# Substitutions in a nanobody against an ASCH domain-containing protein

The target was an ASCH domain-containing protein from Nitrososphaerota.

Target sequence: MRRIIRFKPEYLDLILKGLKTSTIRPGDGGEYAKELILTDGNRRIAAELLAVEVMTLREAVNTRYRLEGYSSPEELYQSIKKIYNSLGPDDPVTIIHFDPKT

Starting nanobody (numbered sequentially, like the target): QVQLVESGGGLVQAGGSLRLSCAASGYTSGIIYTGWFRQAPGKEREGVAAMNARSGGTLYADSVKGRFTISRDKGKNTVYLQMDSLKPEDTATYYCAAIALEGAYGASLHWGQGTQVTVSS

Modelled complex:
Amino acid sequence: MRRIIRFKPEYLDLILKGLKTSTIRPGDGGEYAKELILTDGNRRIAAELLAVEVMTLREAVNTRYRLEGYSSPEELYQSIKKIYNSLGPDDPVTIIHFDPKT
Amino acid sequence: QVQLVESGGGLVQAGGSLRLSCAASGYTSGIIYTGWFRQAPGKEREGVAAMNARSGGTLYADSVKGRFTISRDKGKNTVYLQMDSLKPEDTATYYCAAIALEGAYGASLHWGQGTQVTVSS
Repeated sequence: MRRIIRFKPEYLDLILKGLKTSTIRPGDGGEYAKELILTDGNRRIAAELLAVEVMTLREAVNTRYRLEGYSSPEELYQSIKKIYNSLGPDDPVTIIHFDPKT
Repeated sequence: QVQLVESGGGLVQAGGSLRLSCAASGYTSGIIYTGWFRQAPGKEREGVAAMNARSGGTLYADSVKGRFTISRDKGKNTVYLQMDSLKPEDTATYYCAAIALEGAYGASLHWGQGTQVTVSS
């Protein structure tokens, strides 16, 4: 079972500071283990899965951008588009909420 | 069912202070995030401050950083927004928001009814 979630190093910094405890991935759900490893390729943080939400990208960026560490919905949207360039605002995304065990 | 009740809004002169309160109730499995949003007439609702309910970590909009402080009562599920050095552009309806756990691995966003803050010049 896959338990690894990868992040850019700056996002792992926010996770370690307790400022980021969720992430947005494309798709309408998925198989996530109760125990997670959050990594930037160098550092690894154990975490517990708290919740999974499914909604449109539009709803996610408009209501979750601050919690994802962004200044505006547009900045979050553009960041997601850089990673998932075919993902549109009406496409499903999954928000994964986790509790880091630092 | 989750209920969020704001209080503490009002009319204040520029440079003044207000403290908003949000009492949360009716959740079964816990709150994972709380925060404050605001909406001025003719504008989109914007996030102002957020707190991770488990870690206590906080995040602020750049426009309020250094002036607004989000905090909570230990053990009472009440969240506050202390607003200092208020400006006319802070005039808005302020909404408490919370993400509550629901069932096995579910969560949902809940909103309060809002409280009006008016800052006169």

All structures and binding outcomes here were predicted by computation, and none was measured.

## Trial 1: L101P and Y105L

L101P with Y105L ranked far worse than the starting design, the first reference. In the binder's CDR3, Leu101 had packed against target Leu50, while Tyr105 lay against target Leu49 and formed a backbone hydrogen bond with Val52. The variant could not be placed reliably, perhaps because proline restricted the loop or leucine covered less surface.

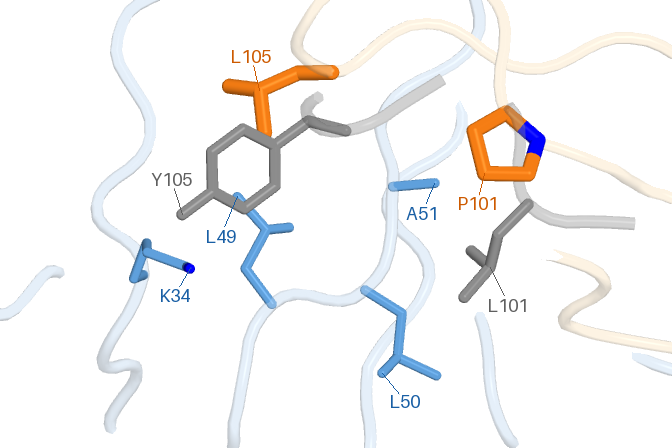
L101P and Y105L near target Lys34, Leu49, Leu50 and Ala51, with old side chains gray, new ones orange and target residues blue. Dashes in these pictures mark polar contacts in a single prediction; the text goes by what most predictions agree on, which may be fewer bonds.

## Trial 2: G106E

G106E came out ahead in the prediction and became the reference. Like glycine, the new CDR3 glutamate only grazed target Val52. Neighboring Ala107 gained a backbone hydrogen bond with Val52 but left target Glu53, and binder Ile99 loosened from target Arg64. Replacing flexible glycine may have helped the loop pair with the target's strand.

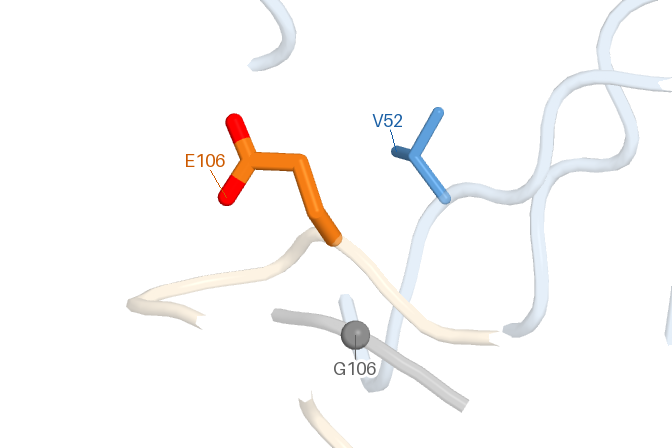
G106E beside target Val52.

## Trial 3: Y33L and R54L

Together, Y33L and R54L scored far below the reference. In CDR1, leucine kept Tyr33's packing against target Leu67 but lost its hydrogen bond to Thr21. In CDR2, Arg54's salt bridge with target Glu48 gave way to leucine resting against Asp99, whose charge it could not offset. The binder also shifted.

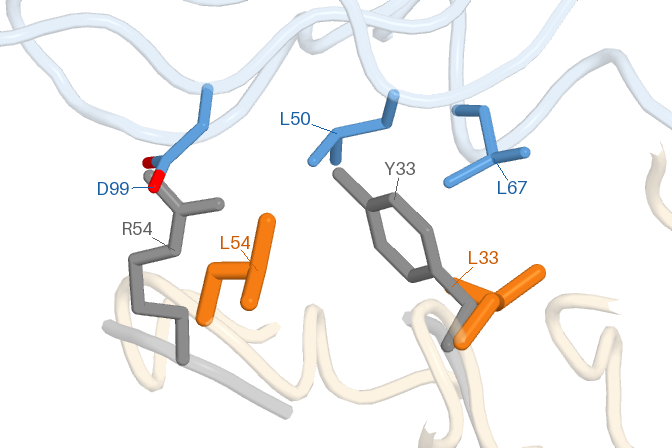
Y33L and R54L near target Leu50, Leu67 and Asp99, with the old binder laid onto the new pose.

## Trial 4: L101P and E106S

The CDR3 pair L101P and E106S ranked far worse. Leu101 had rested on target Ala51 and Glu106 had brushed Val52, but the variant had no dependable pose. Both trials containing Pro101 ended this way, casting suspicion on proline without isolating it.

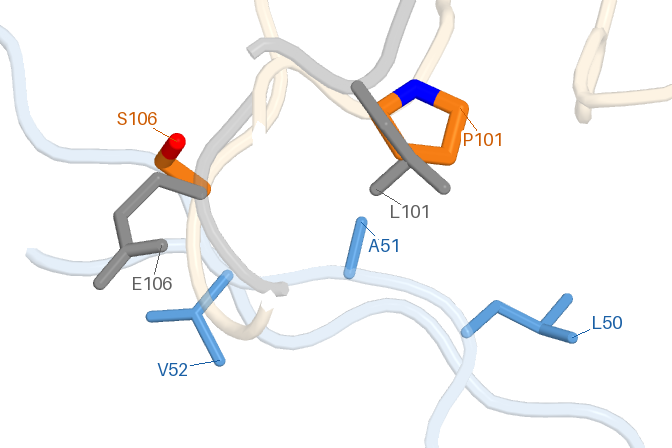
L101P and E106S near target Leu50, Ala51 and Val52.

## Trial 5: R54P

R54P came out behind in the prediction. Proline sat against target Asp99, giving up the salt bridge with Glu48, and binder Tyr33 lost its hydrogen bond to target Thr21. New bonds from binder Asn52 and Ser55 to the target's Gly18 backbone apparently did not compensate. Positive charge seemed useful beside these acidic residues.

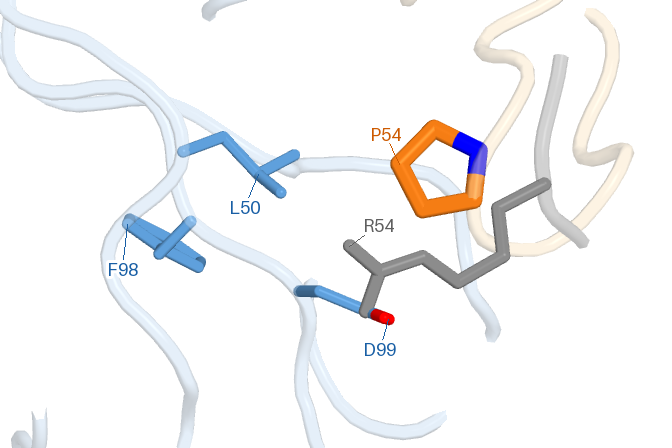
R54P near target Leu50, Phe98 and Asp99, with the old binder laid onto the new pose.

## Trial 6: Y33G and N52G

With Y33G and N52G, the design scored far below the reference. Tyr33 had engaged target Thr21 and Leu67, whereas Asn52 in CDR2 only skimmed target Leu50 and Asp99. No credible pose emerged, possibly because the glycines removed contact surface and loosened both loops.

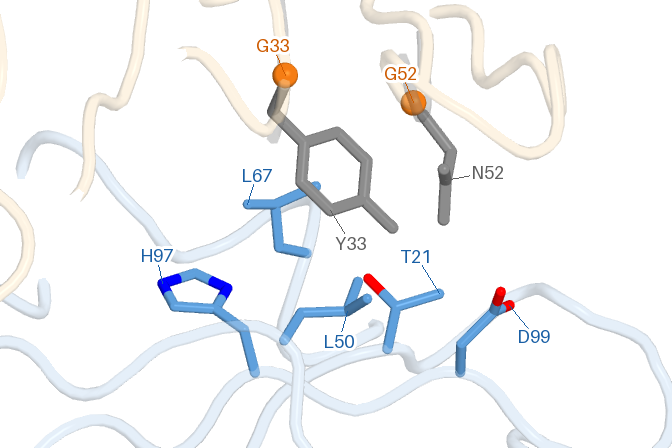
Y33G and N52G near target Thr21, Leu67 and Asp99, with the variant laid onto the earlier pose.

## Trial 7: R54K and I99T

R54K with I99T ranked far worse. Lysine moved the salt bridge from target Glu48 to Asp99. In CDR3, threonine formed a hydrogen bond with target Arg64, where isoleucine had made only glancing contacts. These reasonable interactions did not explain the drop.

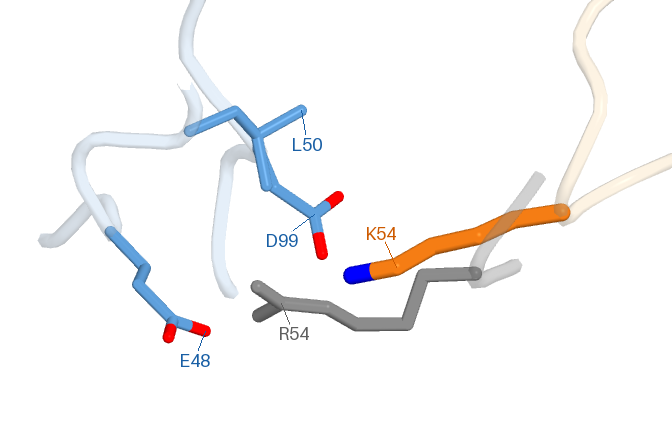
R54K near target Glu48, Leu50 and Asp99.

## Trial 8: I99V and Y105R

I99V and Y105R came out far behind in the prediction, leaving the pose uncertain. Valine shortened a side chain that had lightly touched target Arg64 and Leu67. Tyr105 had packed against target Lys34 and Leu49, so arginine there may have exchanged aromatic packing for repulsion from the lysine.

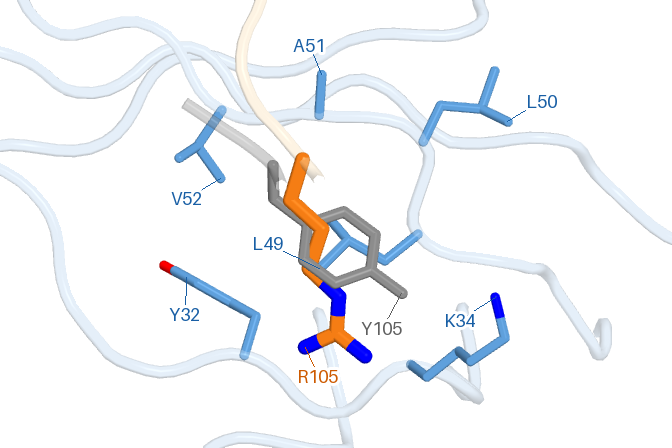
Y105R near target Tyr32, Lys34, Leu49 and Val52.

## Trial 9: S55D

S55D alone scored far below the reference. This CDR2 serine had made no consistent target contact, but aspartate brought a negative charge close to target Asp99. Repulsion was the likely cause, a reminder that even a noncontacting position can be sensitive to charge.

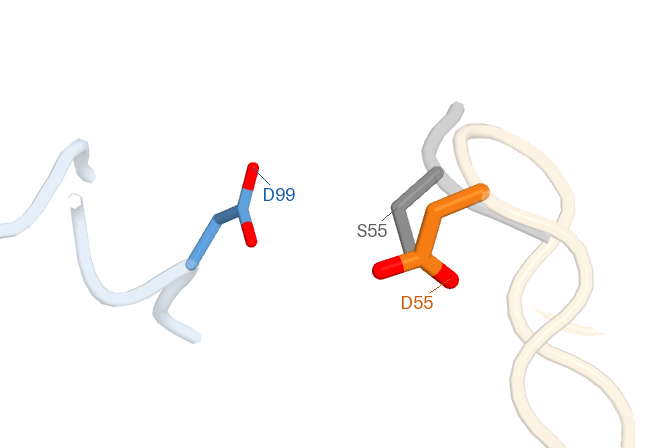
S55D beside target Asp99.

## Trial 10: Y33N and L59Y

The combination of Y33N and L59Y ranked far worse and gave no reliable pose. Tyr33 and the CDR2 residue Leu59 had both packed against target Leu67, with Leu59 also reaching Leu19. Changing both may have disrupted this hydrophobic patch.

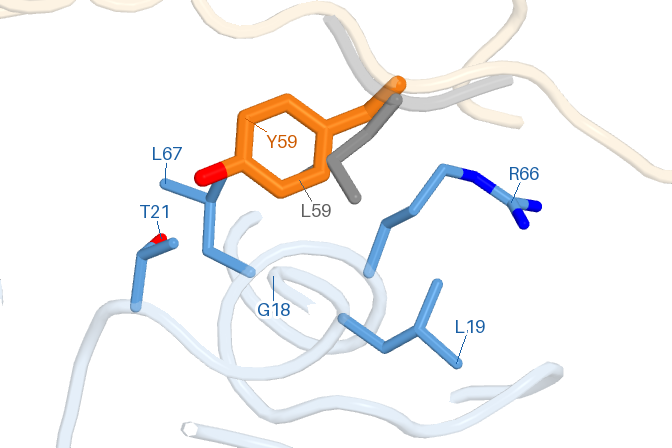
L59Y near target Leu19, Arg66 and Leu67, with the variant laid onto the earlier pose.

## Trial 11: Y33E and R54K

Y33E with R54K scored above the reference and replaced it. Glu33 gave up the hydrogen bond to target Thr21 but retained packing on Leu67 and formed a salt bridge with Arg66. Lys54 paired with target Asp99 instead of Glu48. The binder shifted, bringing its Ile32 against target Leu67 and its Phe37 and Ala50 against Arg66.

Matching charges at both sites plausibly favored this pose. R54K had also appeared in trial 7, so lysine by itself did not guarantee a gain.

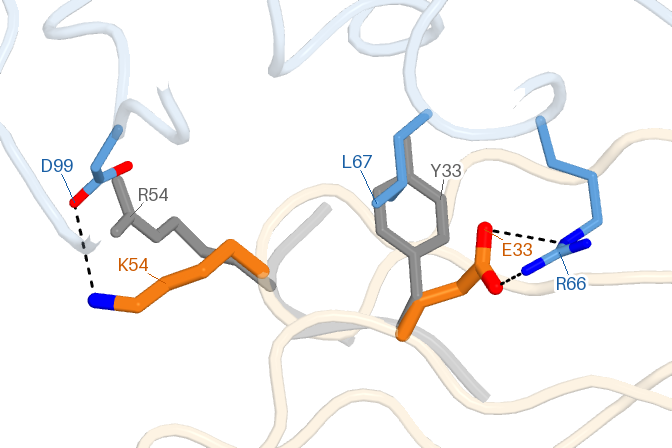
Y33E and R54K near target Arg66, Leu67 and Asp99, with the old binder laid onto the new pose.

## Trial 12: Y105E and E106M

Y105E and E106M came out far behind the new reference in the prediction. Glu105 preserved the backbone hydrogen bond with target Val52 but lost tyrosine's packing on Lys34 and Leu49. Methionine, like glutamate before it, scarcely reached the target. The lost ring was the more evident cost, although the pair did not isolate it.

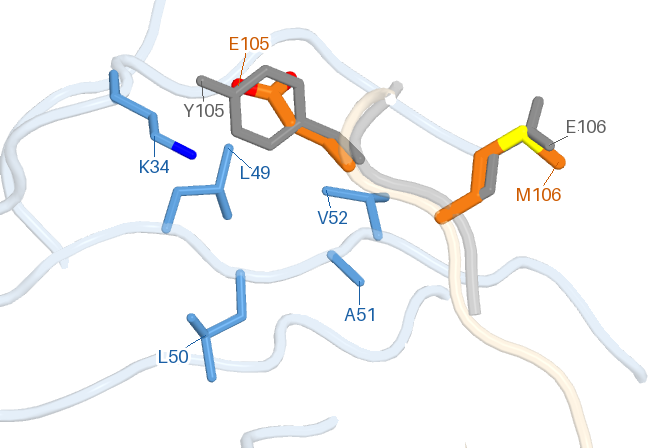
Y105E and E106M near target Lys34, Leu49 and Val52.

## Trial 13: E33Y and Y105F

E33Y with Y105F ranked worse. Phe105 kept tyrosine's contacts and added packing on target Tyr32. Restoring binder Tyr33 recovered the hydrogen bond to target Thr21 but removed the Arg66 salt bridge, and the binder shifted toward its earlier arrangement. The contacts pointed more to position 33 than to the missing hydroxyl at 105.

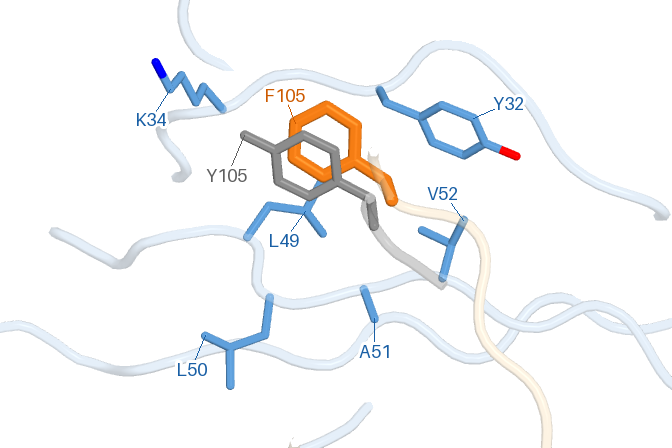
Y105F near target Tyr32, Lys34, Leu49 and Val52.

## Trial 14: I99D

I99D scored far below the reference, and no trustworthy pose was found. Binder Ile99 had packed against target Arg64 and Leu67. Although a nearby arginine might seem to invite aspartate, this site probably needed nonpolar bulk against the arginine's hydrocarbon chain and the leucine.

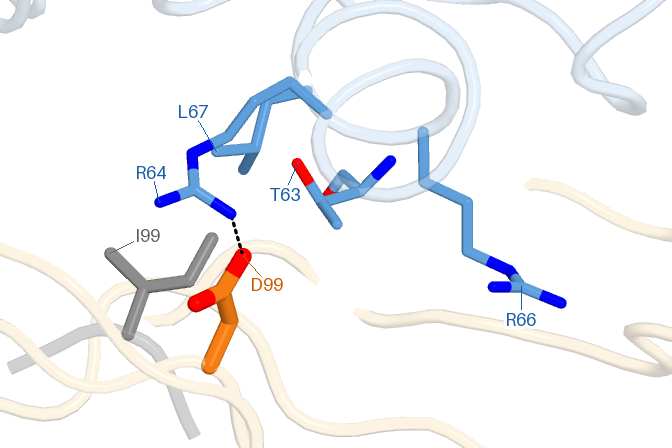
I99D near target Thr63, Arg64, Arg66 and Leu67.

## Trial 15: L59Y and E106T

L59Y with E106T came out ahead in the prediction and became the reference. Leu59 had packed on target Arg66 and Gly69. Tyrosine spread across target Tyr65, Arg66 and Ser71, hydrogen bonding to Tyr65 and the Ser71 backbone. Meanwhile, binder Asn52 and Ser55 lost their hydrogen bonds to the target, and Thr106 stayed as peripheral as glutamate.

The new contacts suggested a role for Tyr59, but E106T could also have contributed. Unlike in trial 10, L59Y was here accompanied by Glu33, Lys54 and a shifted pose.

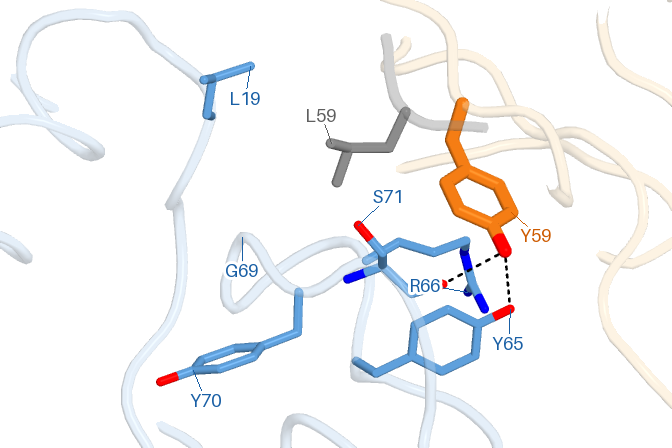
L59Y near target Tyr65, Arg66, Gly69 and Ser71.

## Trial 16: K54N and A107N

K54N and A107N ranked far worse, with no convincing pose. Neutral asparagine could not reproduce Lys54's salt bridge with target Asp99. In CDR3, the other asparagine may have crowded the spot where Ala107 had met target Glu53.

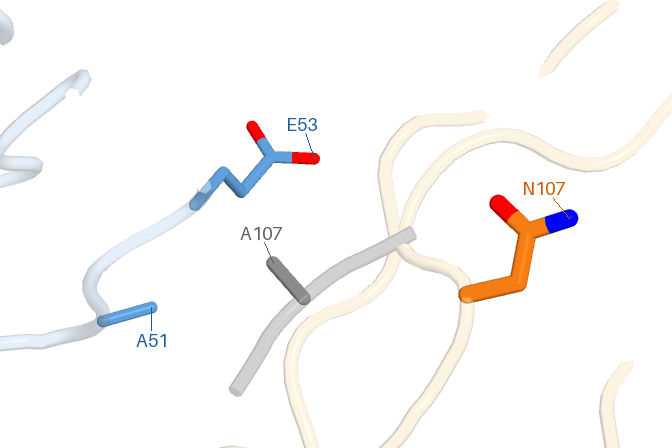
A107N near target Ala51 and Glu53, with the variant laid onto the earlier pose.

## Trial 17: Y59Q

Y59Q ranked about level with the reference, which was retained. Glutamine gave up the contacts with target Tyr65 and Ser71, but packed on Arg66 and hydrogen bonded to its backbone. Binder Lys54 also came near the like charge of target Lys101. The tie suggested that a long polar side chain could stand in for the ring.

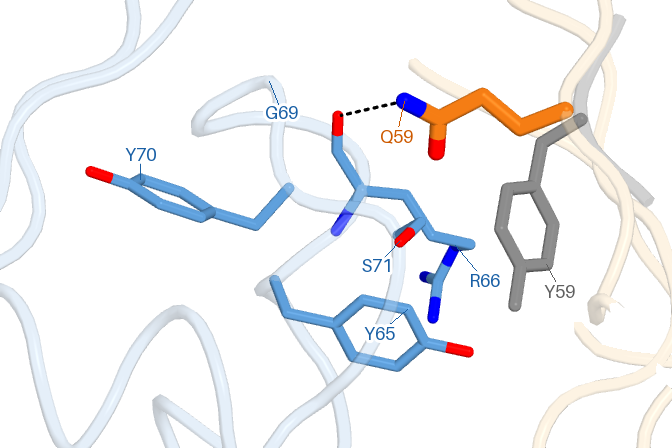
Y59Q near target Tyr65, Arg66 and Ser71.

## Trial 18: A107N and L109W

The CDR3 substitutions A107N and L109W came out far behind in the prediction. Ala107 had packed against target Glu53, and Leu109 against Thr63 and Arg64. The enlarged side chains may not have fitted, though the absence of a reliable pose left this uncertain.

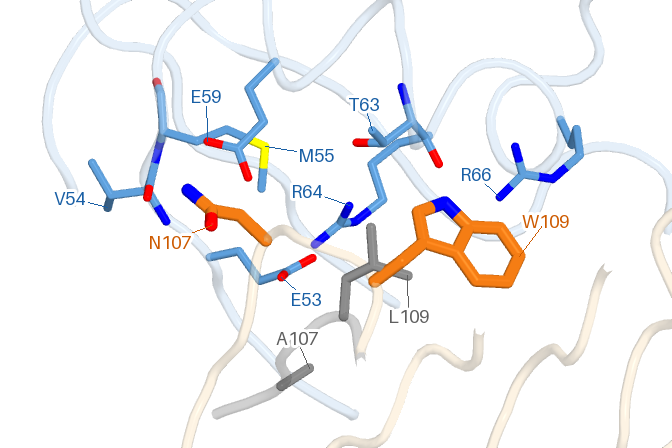
A107N and L109W near target Glu53, Thr63 and Arg64, with the variant laid onto the earlier pose.

## Trial 19: E33Y

E33Y alone scored far below the reference. Tyrosine still packed on target Arg66 and Leu67 but could not form the salt bridge. Binder Ile32 also left Leu67, and Tyr59 swapped contacts with target Tyr65 and Ser71 for Gly18 and Leu19. This reversal isolated the value of Glu33, whose charge probably helped hold the surrounding interface in place.

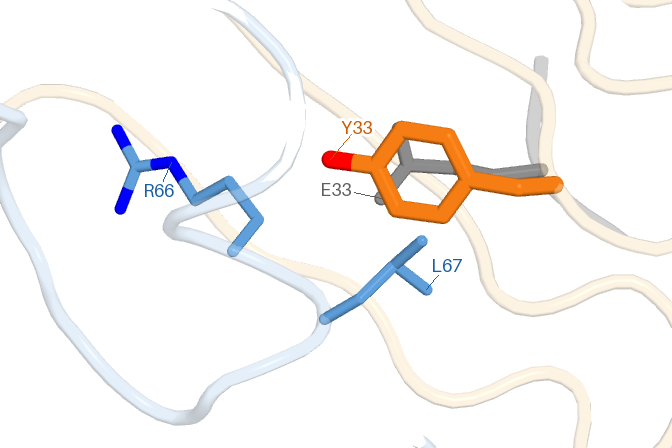
E33Y beside target Arg66 and Leu67.

## The final design: Y33E, R54K, L59Y and G106T

The design from trial 15 was the best overall. It ranked far better than the start and had a confidently predicted interface.

Final sequence: QVQLVESGGGLVQAGGSLRLSCAASGYTSGIIETGWFRQAPGKEREGVAAMNAKSGGTYYADSVKGRFTISRDKGKNTVYLQMDSLKPEDTATYYCAAIALEGAYTASLHWGQGTQVTVSS

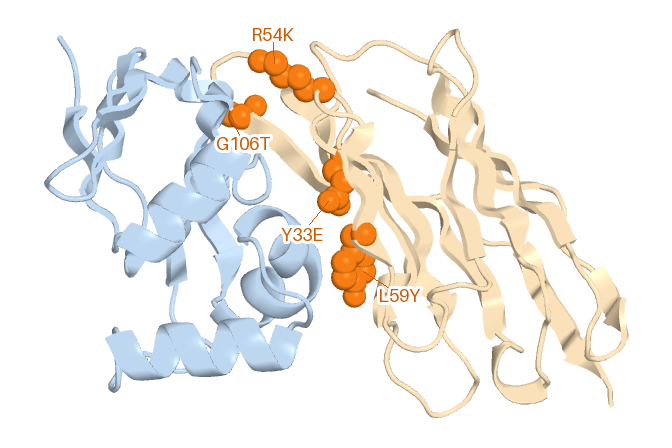
The final complex, with the target pale blue, the binder pale orange and side chains that differ from the start as orange spheres.

## What the target wants from a binder

The predictions favored complementary charges at two sites: glutamate at binder position 33 facing target Arg66, and a positive side chain at 54 facing target Asp99. Around the first, binder Ile32 packed on target Leu67 and His97, and framework Phe37 on Arg66. Position 59 accepted tyrosine or glutamine, both able to pack and hydrogen bond.

In CDR3, the favored designs kept hydrophobic Ile99 and Leu109 against target Arg64, Leu101 against Leu50, and a small Ala107 beside Glu53. An aromatic residue at 105 covered target Lys34 and Leu49 while its backbone paired with Val52. Position 106 needed little direct contact, and glutamate there outranked glycine.

The clearest changes to avoid were aspartate at binder positions 55 or 99, proline at 54, and a return to tyrosine at 33 in the final design. Proline at 101, nonaromatic residues at 105 and larger residues at 107 or 109 were also disfavored in the predictions, but were tested only alongside other substitutions.